# Substitutions in a nanobody modelled against a Pectinidae phosphatase

The starting design is a 125-residue nanobody (VHH), modelled with all three CDR loops against dual specificity protein phosphatase 23-like isoform X2 from Pectinidae. Every structure and outcome here is computed, and no binding has been measured.

Target sequence: MSSPSLLLFVCLFSTTVGDALKSKMPKNFSWVVDSQVCAMGFPGSPENMLYLLENNVRYLVSLTAERQPSVSDFPEITVLPITVLDFTPPTLEQIDQCLDIIDKALQEGKAAGLHCAHGKGRTGTVLACYFIREFCMEPQRALDQIRMYRPGSVETKEQEEVIFEYANYVKEKHKQDCENK

Starting nanobody: QVQLQESGGGTVQPGGSLKLSCSAAPEITKRVLFMGWFRQAPGQEREFVAGIELLFGGPYYADSVKGRFTISRDNAMNAVYLQMNSVKAEDTAVYYCAAGRRVRGRGSAENVNYWGQGTQVTVSS

Modelled complex:
Amino acid sequence: MSSPSLLLFVCLFSTTVGDALKSKMPKNFSWVVDSQVCAMGFPGSPENMLYLLENNVRYLVSLTAERQPSVSDFPEITVLPITVLDFTPPTLEQIDQCLDIIDKALQEGKAAGLHCAHGKGRTGTVLACYFIREFCMEPQRALDQIRMYRPGSVETKEQEEVIFEYANYVKEKHKQDCENK
Amino acid sequence: QVQLQESGGGTVQPGGSLKLSCSAAPEITKRVLFMGWFRQAPGQEREFVAGIELLFGGPYYADSVKGRFTISRDNAMNAVYLQMNSVKAEDTAVYYCAAGRRVRGRGSAENVNYWGQGTQVTVSS
């Protein structure tokens, strides 16, 4: 498969698989649930992908409509496009899709990441909804929490509004999953 | 190997007190979002007793134990504790330490990812 001459040339060109790359944290990267769920701006480089792989981020929800990250050299990372126009809210169905991807990653013992262009508006909106669904938060608390963790999150009034819509949308499941009775 | 380890079970008189401990392997505490206790009396299904959310929330309790049991944690020791006060005959059960990766549904045994081996609590005169 790989040839001996490729291995020989690596010292000269720094192109050995894995050994030539140094991982680099994507811009605006942080964990919102440690070792499980992270957020970031657009991860545009192979060094960014290596960082994700090293941190067990095997599912990456890509919210950018305007461009997609390249992961051809990293088949271990599954990129799932759920594209949302910049400065607009995701739909309730798109939020469900994003949260289901997080569920799948965690069920497999892997971490999930979400990104948009800057990791603030679209990404923050989805993650506030994750706090509502997974951590039983009221929508205002979820909004405040993501903004505390990631300053500048949820950039438009329409993005804020969909967080409150989402809370209403999941209201019956929230009662069953979160209330002691 | 051993992911959750209970201790502190035993025999106690009605109205008395007992403290259960559960220690967790460090790799487990990095992955879980709640720890807590379920119990199983003979011929019964496992039922939720008390839990503690590890990230955003705190203690939560089954109605049957509210005001009598207190759950607490020690992050330095990777441990949770169940202080059982004013115990009743119906508290007799095997108590299982439990930990899970999800906060929603945390009162259901179906959402527990890690179980301890159990420790017997017997309330008798």
């Amino acid at each position: 498969m790989s040839s001996p001459s490729l291995l020989l040339f690596v010292c000269l060109f720094s192109t050995t698989v894995g050994d030539a790359l140094k991982s680099k944290m994507p811009k605006n990267f942080s964990w919102v649930v440690d070792s499980q769920v992270c957020a970031m701006g657009f991860p545009g480089s192979p060094e960014n992908m290596l960082y994700l792989l090293e941190n067990n981020v095997r599912y990456l929800v890509s919210l950018t409509a305007e461009r997609q990250p390249s992961v051809s050299d990293f088949p271990e990372i599954t990129v799932l496009p759920i594209t949302v126009l910049d400065f607009t809210p995701p739909t309730l169905e798109q939020i469900d899709q994003c949260l289901d991807i997080i569920d799948k990653a965690l069920q497999e013992g892997k971490a999930a990441g979400l990104h948009c262009a800057h990791g603030k508006g679209r990404t923050g909106t989805v993650l506030a909804c994750y706090f509502i669904r997974e951590f039983c938060m009221e929508p205002q608390r979820a909004l405040d929490q993501i903004r505390m963790y990631r300053p500048g999150s949820v950039e438009t009034k329409e993005q804020e509004e969909v967080i409150f819509e989402y809370a209403n949308y999941v209201k019956e499941k929230h009662k069953q999953d979160c209330e002691n009775k | 190997q051993v992911q959750l380890q209970e201790s502190g079970g035993g025999t106690v008189q009605p109205g008395g007190s007992l403290k259960l401990s559960c220690s967790a392997a460090p790799e487990i505490t990095k992955r879980v979002l709640f720890m807590g206790w379920f119990r199983q009396a003979p011929g019964q299904e496992r039922e939720f007793v008390a839990g503690i959310e590890l990230l955003f929330g705190g203690p939560y309790y089954a109605d049957s134990v509210k005001g009598r049991f207190t759950i607490s944690r020690d992050n330095a020791m990777n441990a949770v504790y169940l202080q059982m006060n004013s115990v009743k005959a119906e508290d007799t059960a095997v108590y299982y330490c439990a930990a899970g990766r999800r906060v929603r549904g945390r009162g259901s045994a179906e959402n527990v990812n890690y179980w301890g081996q159990g420790t017997q609590v017997t309330v008798s005169s």

Residues are numbered sequentially along each chain, without an antibody numbering scheme. The nanobody's Leu33 (CDR1), Leu55 and Phe56 (CDR2) and Val103 (CDR3) gather around the target's Phe135, while its Arg102 and Arg104 (CDR3) reach acidic side chains. Each step modifies the parent sequence, the best design up to that point.

## 1. Phe56Asn

Phe56Asn in CDR2 is computed to be strongly unfavorable, and no reliable pose emerges. The parent's ring lies against the target's Phe131, Phe135, Met137, Gln145 and Tyr149. A small polar amide probably cannot cover this largely hydrophobic surface.

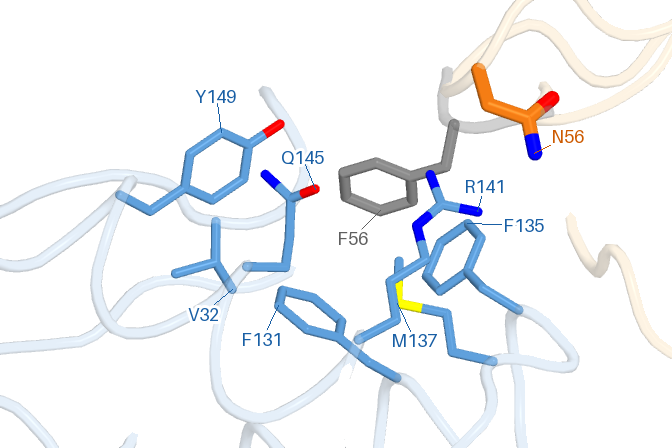
Phe56Asn overlaid on the parent's pose near target Phe131, Phe135 and Tyr149, with the old side chain gray, the new one orange and target residues blue. The close-ups each come from a single predicted structure, whose polar contacts are dashed; only those that persist from model to model count as bonds in the text.

## 2. Val103Asn and Arg104Asp

Together, Val103Asn and Arg104Asp in CDR3 are far inferior by the score, leaving the pose uncertain. In the parent, Val103 rests on the target's Phe135, and Arg104 forms salt bridges with its Asp103, Glu134 and Asp177. Charge reversal beside these acids plausibly causes repulsion, although the lost hydrophobic valine may also matter.

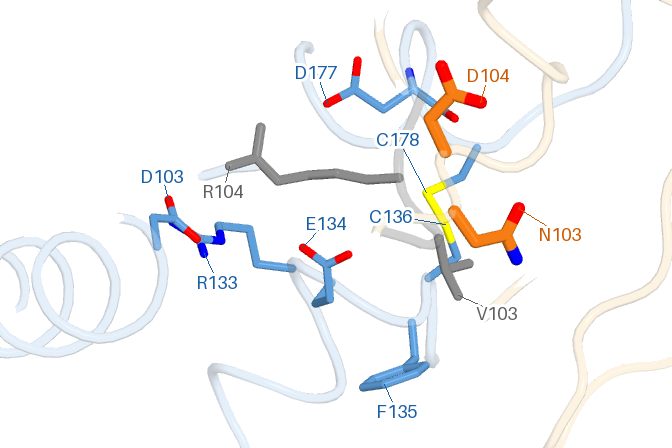
Val103Asn and Arg104Asp overlaid on the parent's pose near target Asp103, Glu134, Phe135 and Asp177.

## 3. Arg31His and Leu33Asp

The CDR1 pair Arg31His and Leu33Asp is computed to be highly unfavorable, with no dependable placement on the target. The parent's Arg31 hydrogen-bonds through its backbone to the target's Gln36, and Leu33 contacts the target's Phe135. A carboxylate would suit that aromatic neighbor poorly, but the two effects cannot be separated.

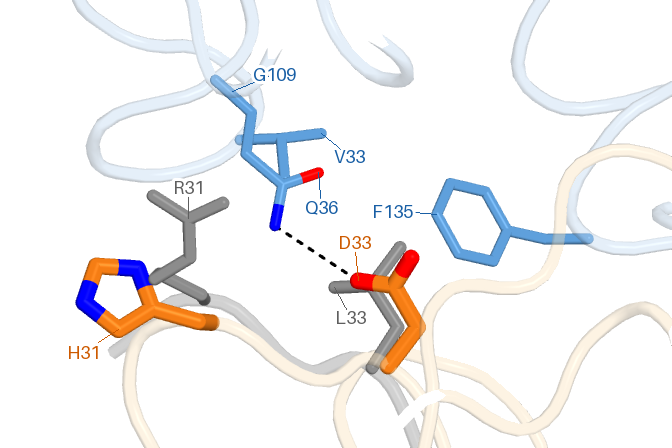
Arg31His and Leu33Asp near target Val33, Gln36 and Phe135.

## 4. Lys30Asn

Lys30Asn in CDR1 is inferior by the score. Lysine only grazes the target's Asp34 and Gln36, and asparagine makes no persistent contact. Farther away, the nanobody's Arg104 loses its salt bridges to the target's Asp103 and Glu134 while gaining contacts with Arg133 and His174, so the cost may be indirect.

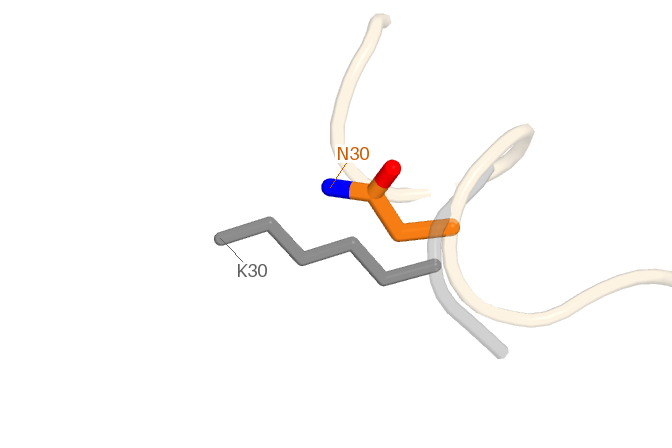
Lys30Asn, with no target residue close enough to be drawn.

## 5. Leu55Ile and Ser108Arg

Leu55Ile in CDR2, combined with Ser108Arg in CDR3, is computed to be favorable, and both enter the parent sequence. Isoleucine keeps leucine's contacts with the target's Val33 and Phe135, while neither residue at position 108 engages the target steadily. The nanobody's Lys30 and Leu33 gain contacts with Gln36 and Glu134, respectively, and Phe56 loses a backbone hydrogen bond to Arg141. These shifts do not reveal which substitution helps.

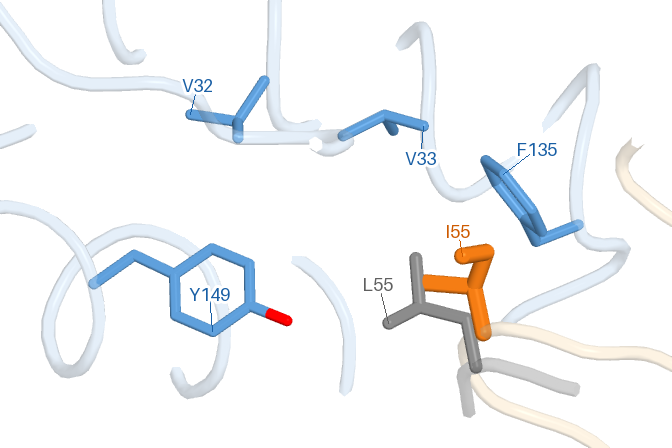
Leu55Ile near target Val32, Val33, Phe135 and Tyr149.

## 6. Arg102Gln and Arg104Ile

By the score, the CDR3 combination of Arg102Gln and Arg104Ile is much inferior, and its pose is unresolved. The parent's Arg102 pairs with the target's Asp103 and Glu134, and Arg104 with Asp103 and Asp177. Neutral replacements cannot form these salt bridges, which suggests that the patch needs positive charge despite the target's nearby Arg133.

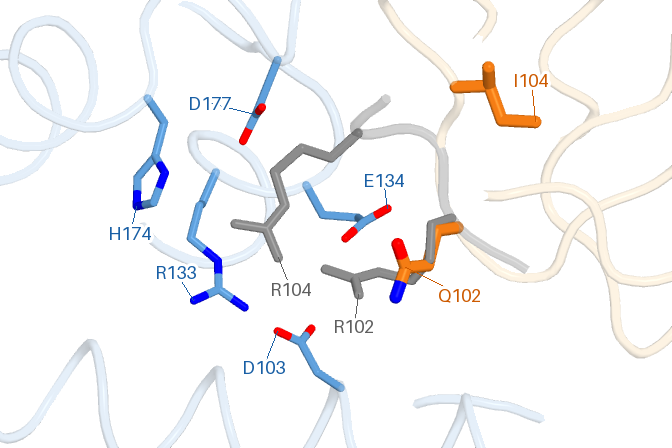
Arg102Gln and Arg104Ile overlaid on the parent's pose near target Asp103, Arg133, Glu134 and Asp177.

## 7. Leu33Gly and Tyr60Ser

Leu33Gly in CDR1 with Tyr60Ser in CDR2 is computed to be unfavorable. Glycine gives up leucine's packing against the target's Glu134 and Phe135, while serine replaces tyrosine's packing on Asn180 with a hydrogen bond. The nanobody's Arg104 also loses its salt bridge to Asp177. Removing two bulky side chains may cost more than the new bond returns.

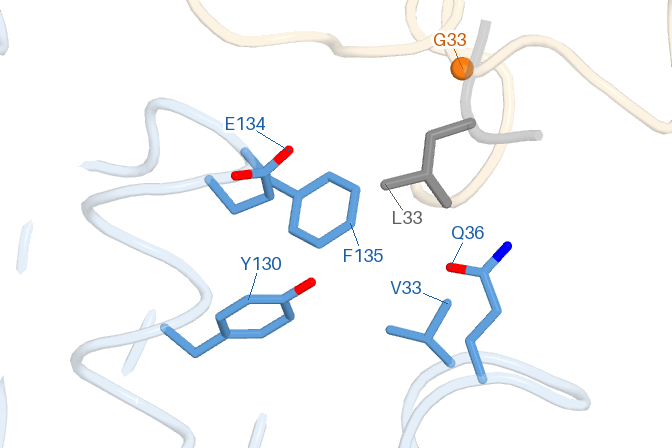
Leu33Gly near target Tyr130, Glu134 and Phe135.

## 8. Leu33Ile

Leu33Ile in CDR1 is inferior to the parent by the score. Both isomers touch the target's Glu134 and Phe135, so the local contacts do not explain the difference. Isoleucine's branching near the backbone may fit less well, and the nanobody's Arg106 now approaches the like-charged Lys181 of the target.

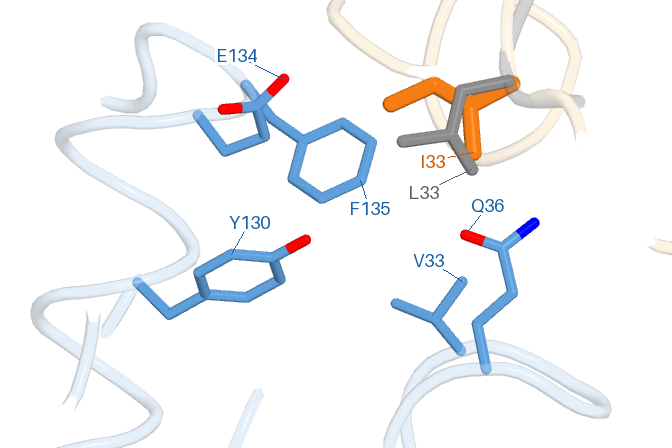
Leu33Ile near target Val33, Glu134 and Phe135.

## 9. Ile55Gln

Ile55Gln in CDR2 is superior by the score and is carried forward. Glutamine preserves the packing against the target's Val33 and Phe135, and adds hydrogen bonds to Tyr149 and to the backbone of the target's Val32 and Asp34. Its amide appears to satisfy polar groups at the rim of the hydrophobic patch, which isoleucine cannot do.

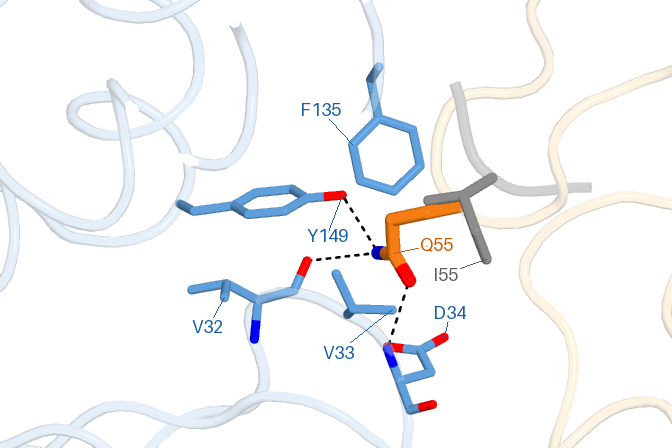
Ile55Gln near target Val32, Val33, Asp34, Phe135 and Tyr149.

## 10. Phe56Ile

The CDR2 substitution Phe56Ile is computed to be markedly unfavorable. Isoleucine still touches the target's Phe131, Phe135 and Met137 but no longer reaches Gln145 or Tyr149, and the neighboring nanobody residue Gln55 loses some of its contacts. Hydrophobicity alone therefore seems insufficient without the ring's breadth.

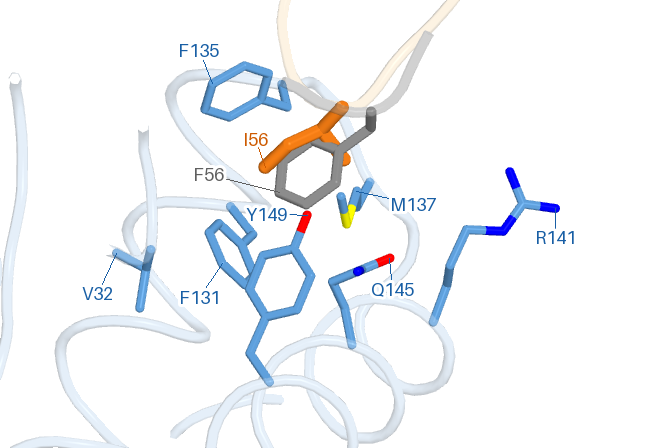
Phe56Ile near target Phe131, Phe135, Met137, Gln145 and Tyr149.

## 11. Gly107Glu

Gly107Glu in CDR3 is computed to be favorable and joins the parent sequence. Glycine merely brushes the target's Glu179, Asn180 and Lys181, whereas glutamate hydrogen-bonds to Asn180. The nanobody's Tyr60 also settles against Asn180 and Lys181, and its Leu33 reaches the target's Leu106. These gains apparently outweigh losses that include two CDR3 hydrogen bonds to the backbone of the target's Asp177 and Cys178.

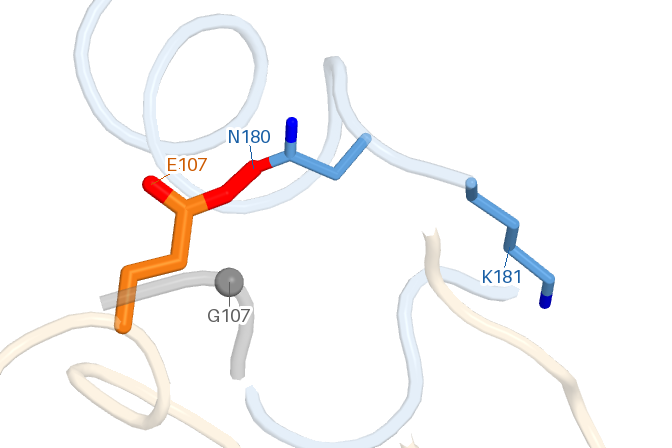
Gly107Glu near target Asn180 and Lys181.

## 12. Val32Pro

The score places Val32Pro in CDR1 as inferior. The parent's valine makes a backbone hydrogen bond to the target's Gln36, which proline scarcely contacts. Proline lacks an amide hydrogen and restricts the backbone, so it may reshape the loop. Consistent with this, the nanobody's Arg31 gains bonds to Asp34 and Gln36, while Leu33 loses its packing on the target's Leu106 and Glu134.

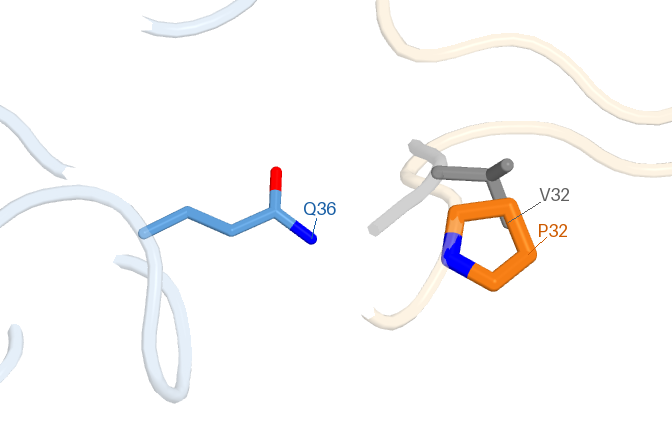
Val32Pro near target Gln36.

## 13. Gln55Trp and Arg101Met

Gln55Trp in CDR2 with Arg101Met in CDR3 is far inferior by the score and yields no trustworthy pose. Tryptophan is probably too bulky to reproduce glutamine's hydrogen bonds around the target's Val32, Asp34 and Tyr149. Methionine's side chain cannot donate arginine's hydrogen bond to the backbone of the target's Gln107. Either change could be responsible.

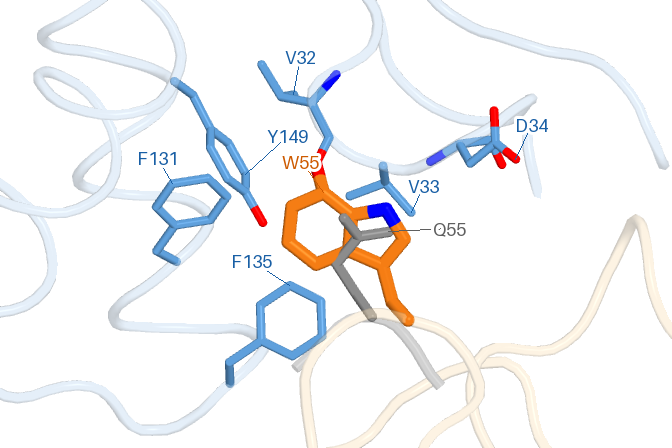
Gln55Trp near target Val32, Asp34, Phe135 and Tyr149.

## 14. Arg106Lys

Arg106Lys in CDR3 is computed to be essentially neutral, and the parent keeps arginine. Both residues hydrogen-bond to the backbone of the target's Asp177, suggesting that either long, basic side chain serves. The nanobody's Gln55 loses its packing on Phe135 without evident cost.

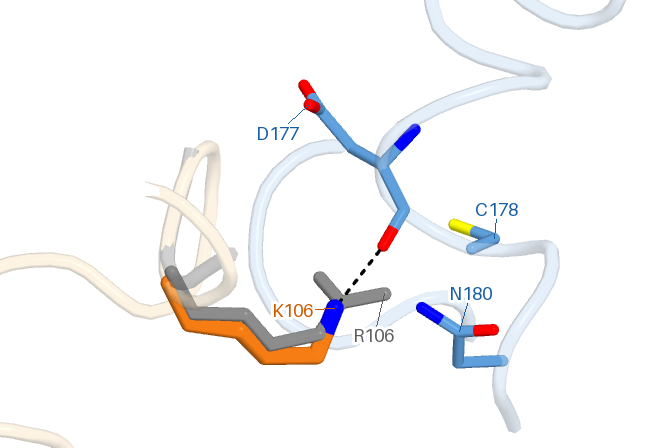
Arg106Lys near target Asp177, Cys178 and Asn180.

## 15. Arg101Phe

Arg101Phe in CDR3 is computed to be unfavorable. Arginine both packs against the target's Gln107 and hydrogen-bonds to its backbone, whereas phenylalanine offers only packing, on the target's Leu106 and Gln107. The lost bond may account for this, along with a new approach of the nanobody's Glu107 to the similarly charged Asp177.

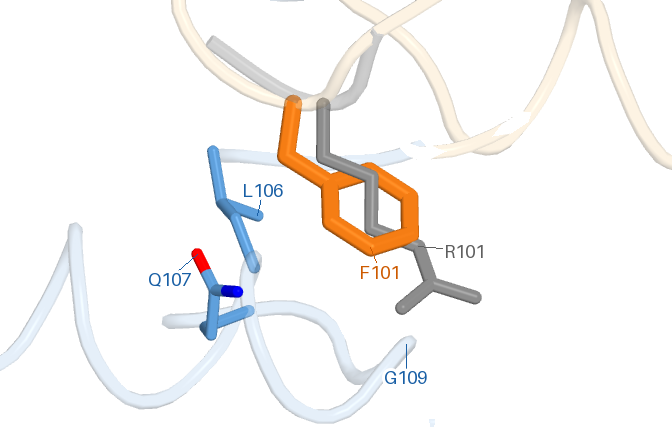
Arg101Phe near target Leu106, Gln107 and Gly109.

## 16. Phe56Asp

Phe56Asp in CDR2 is greatly inferior by the score, and the model finds no convincing pose. A short, charged side chain replaces the ring that spans the target's Phe131, Phe135, Met137, Gln145 and Tyr149. As with asparagine and isoleucine, lost coverage is the likely cause, here compounded by the cost of burying a charge.

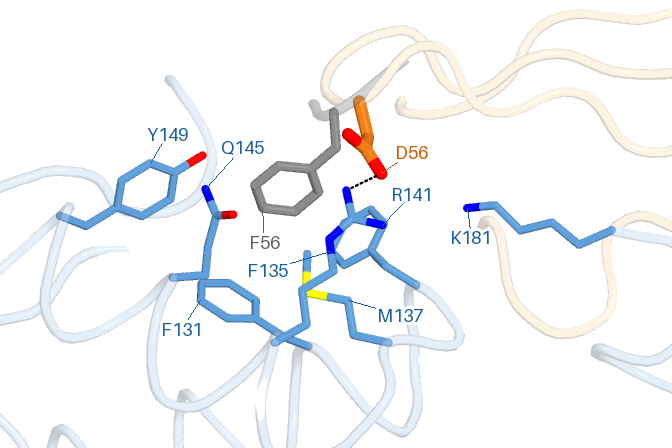
Phe56Asp near target Phe131, Phe135, Met137 and Tyr149.

## The resulting design and what the predictions favor

The best design carries Leu55Gln (by way of isoleucine), Gly107Glu and Ser108Arg. It is far superior to the start by the score, and its interface is predicted with confidence.

Final nanobody: QVQLQESGGGTVQPGGSLKLSCSAAPEITKRVLFMGWFRQAPGQEREFVAGIELQFGGPYYADSVKGRFTISRDNAMNAVYLQMNSVKAEDTAVYYCAAGRRVRGRERAENVNYWGQGTQVTVSS

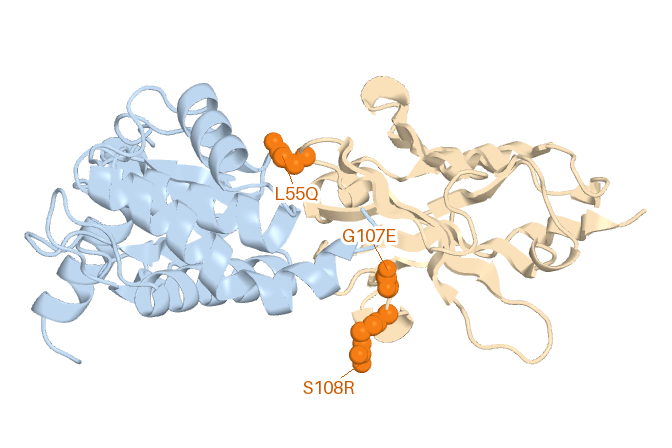
The whole final complex, with the target pale blue, the nanobody pale orange and side chains that differ from the start as orange spheres.

The predictions favor a hydrophobic center on the target's Phe135, covered by a broad aromatic ring at nanobody position 56 and leucine at 33, with valine at 103 alongside. At the rim, they favor hydrogen-bonding side chains in the nanobody: glutamine at 55, arginine at 101, arginine or lysine at 106, and glutamate at 107. Arginines at 102 and 104 complement the target's Asp103, Glu134 and Asp177, although their importance is inferred only from paired substitutions.

The changes to avoid in the nanobody, on these predictions, are smaller or polar residues at 56, isoleucine at 33, proline at 32, asparagine at 30 and phenylalanine at 101. Less certainly, a binder should also avoid glycine or aspartate at 33, tryptophan at 55, and loss of positive charge opposite the target's acidic patch.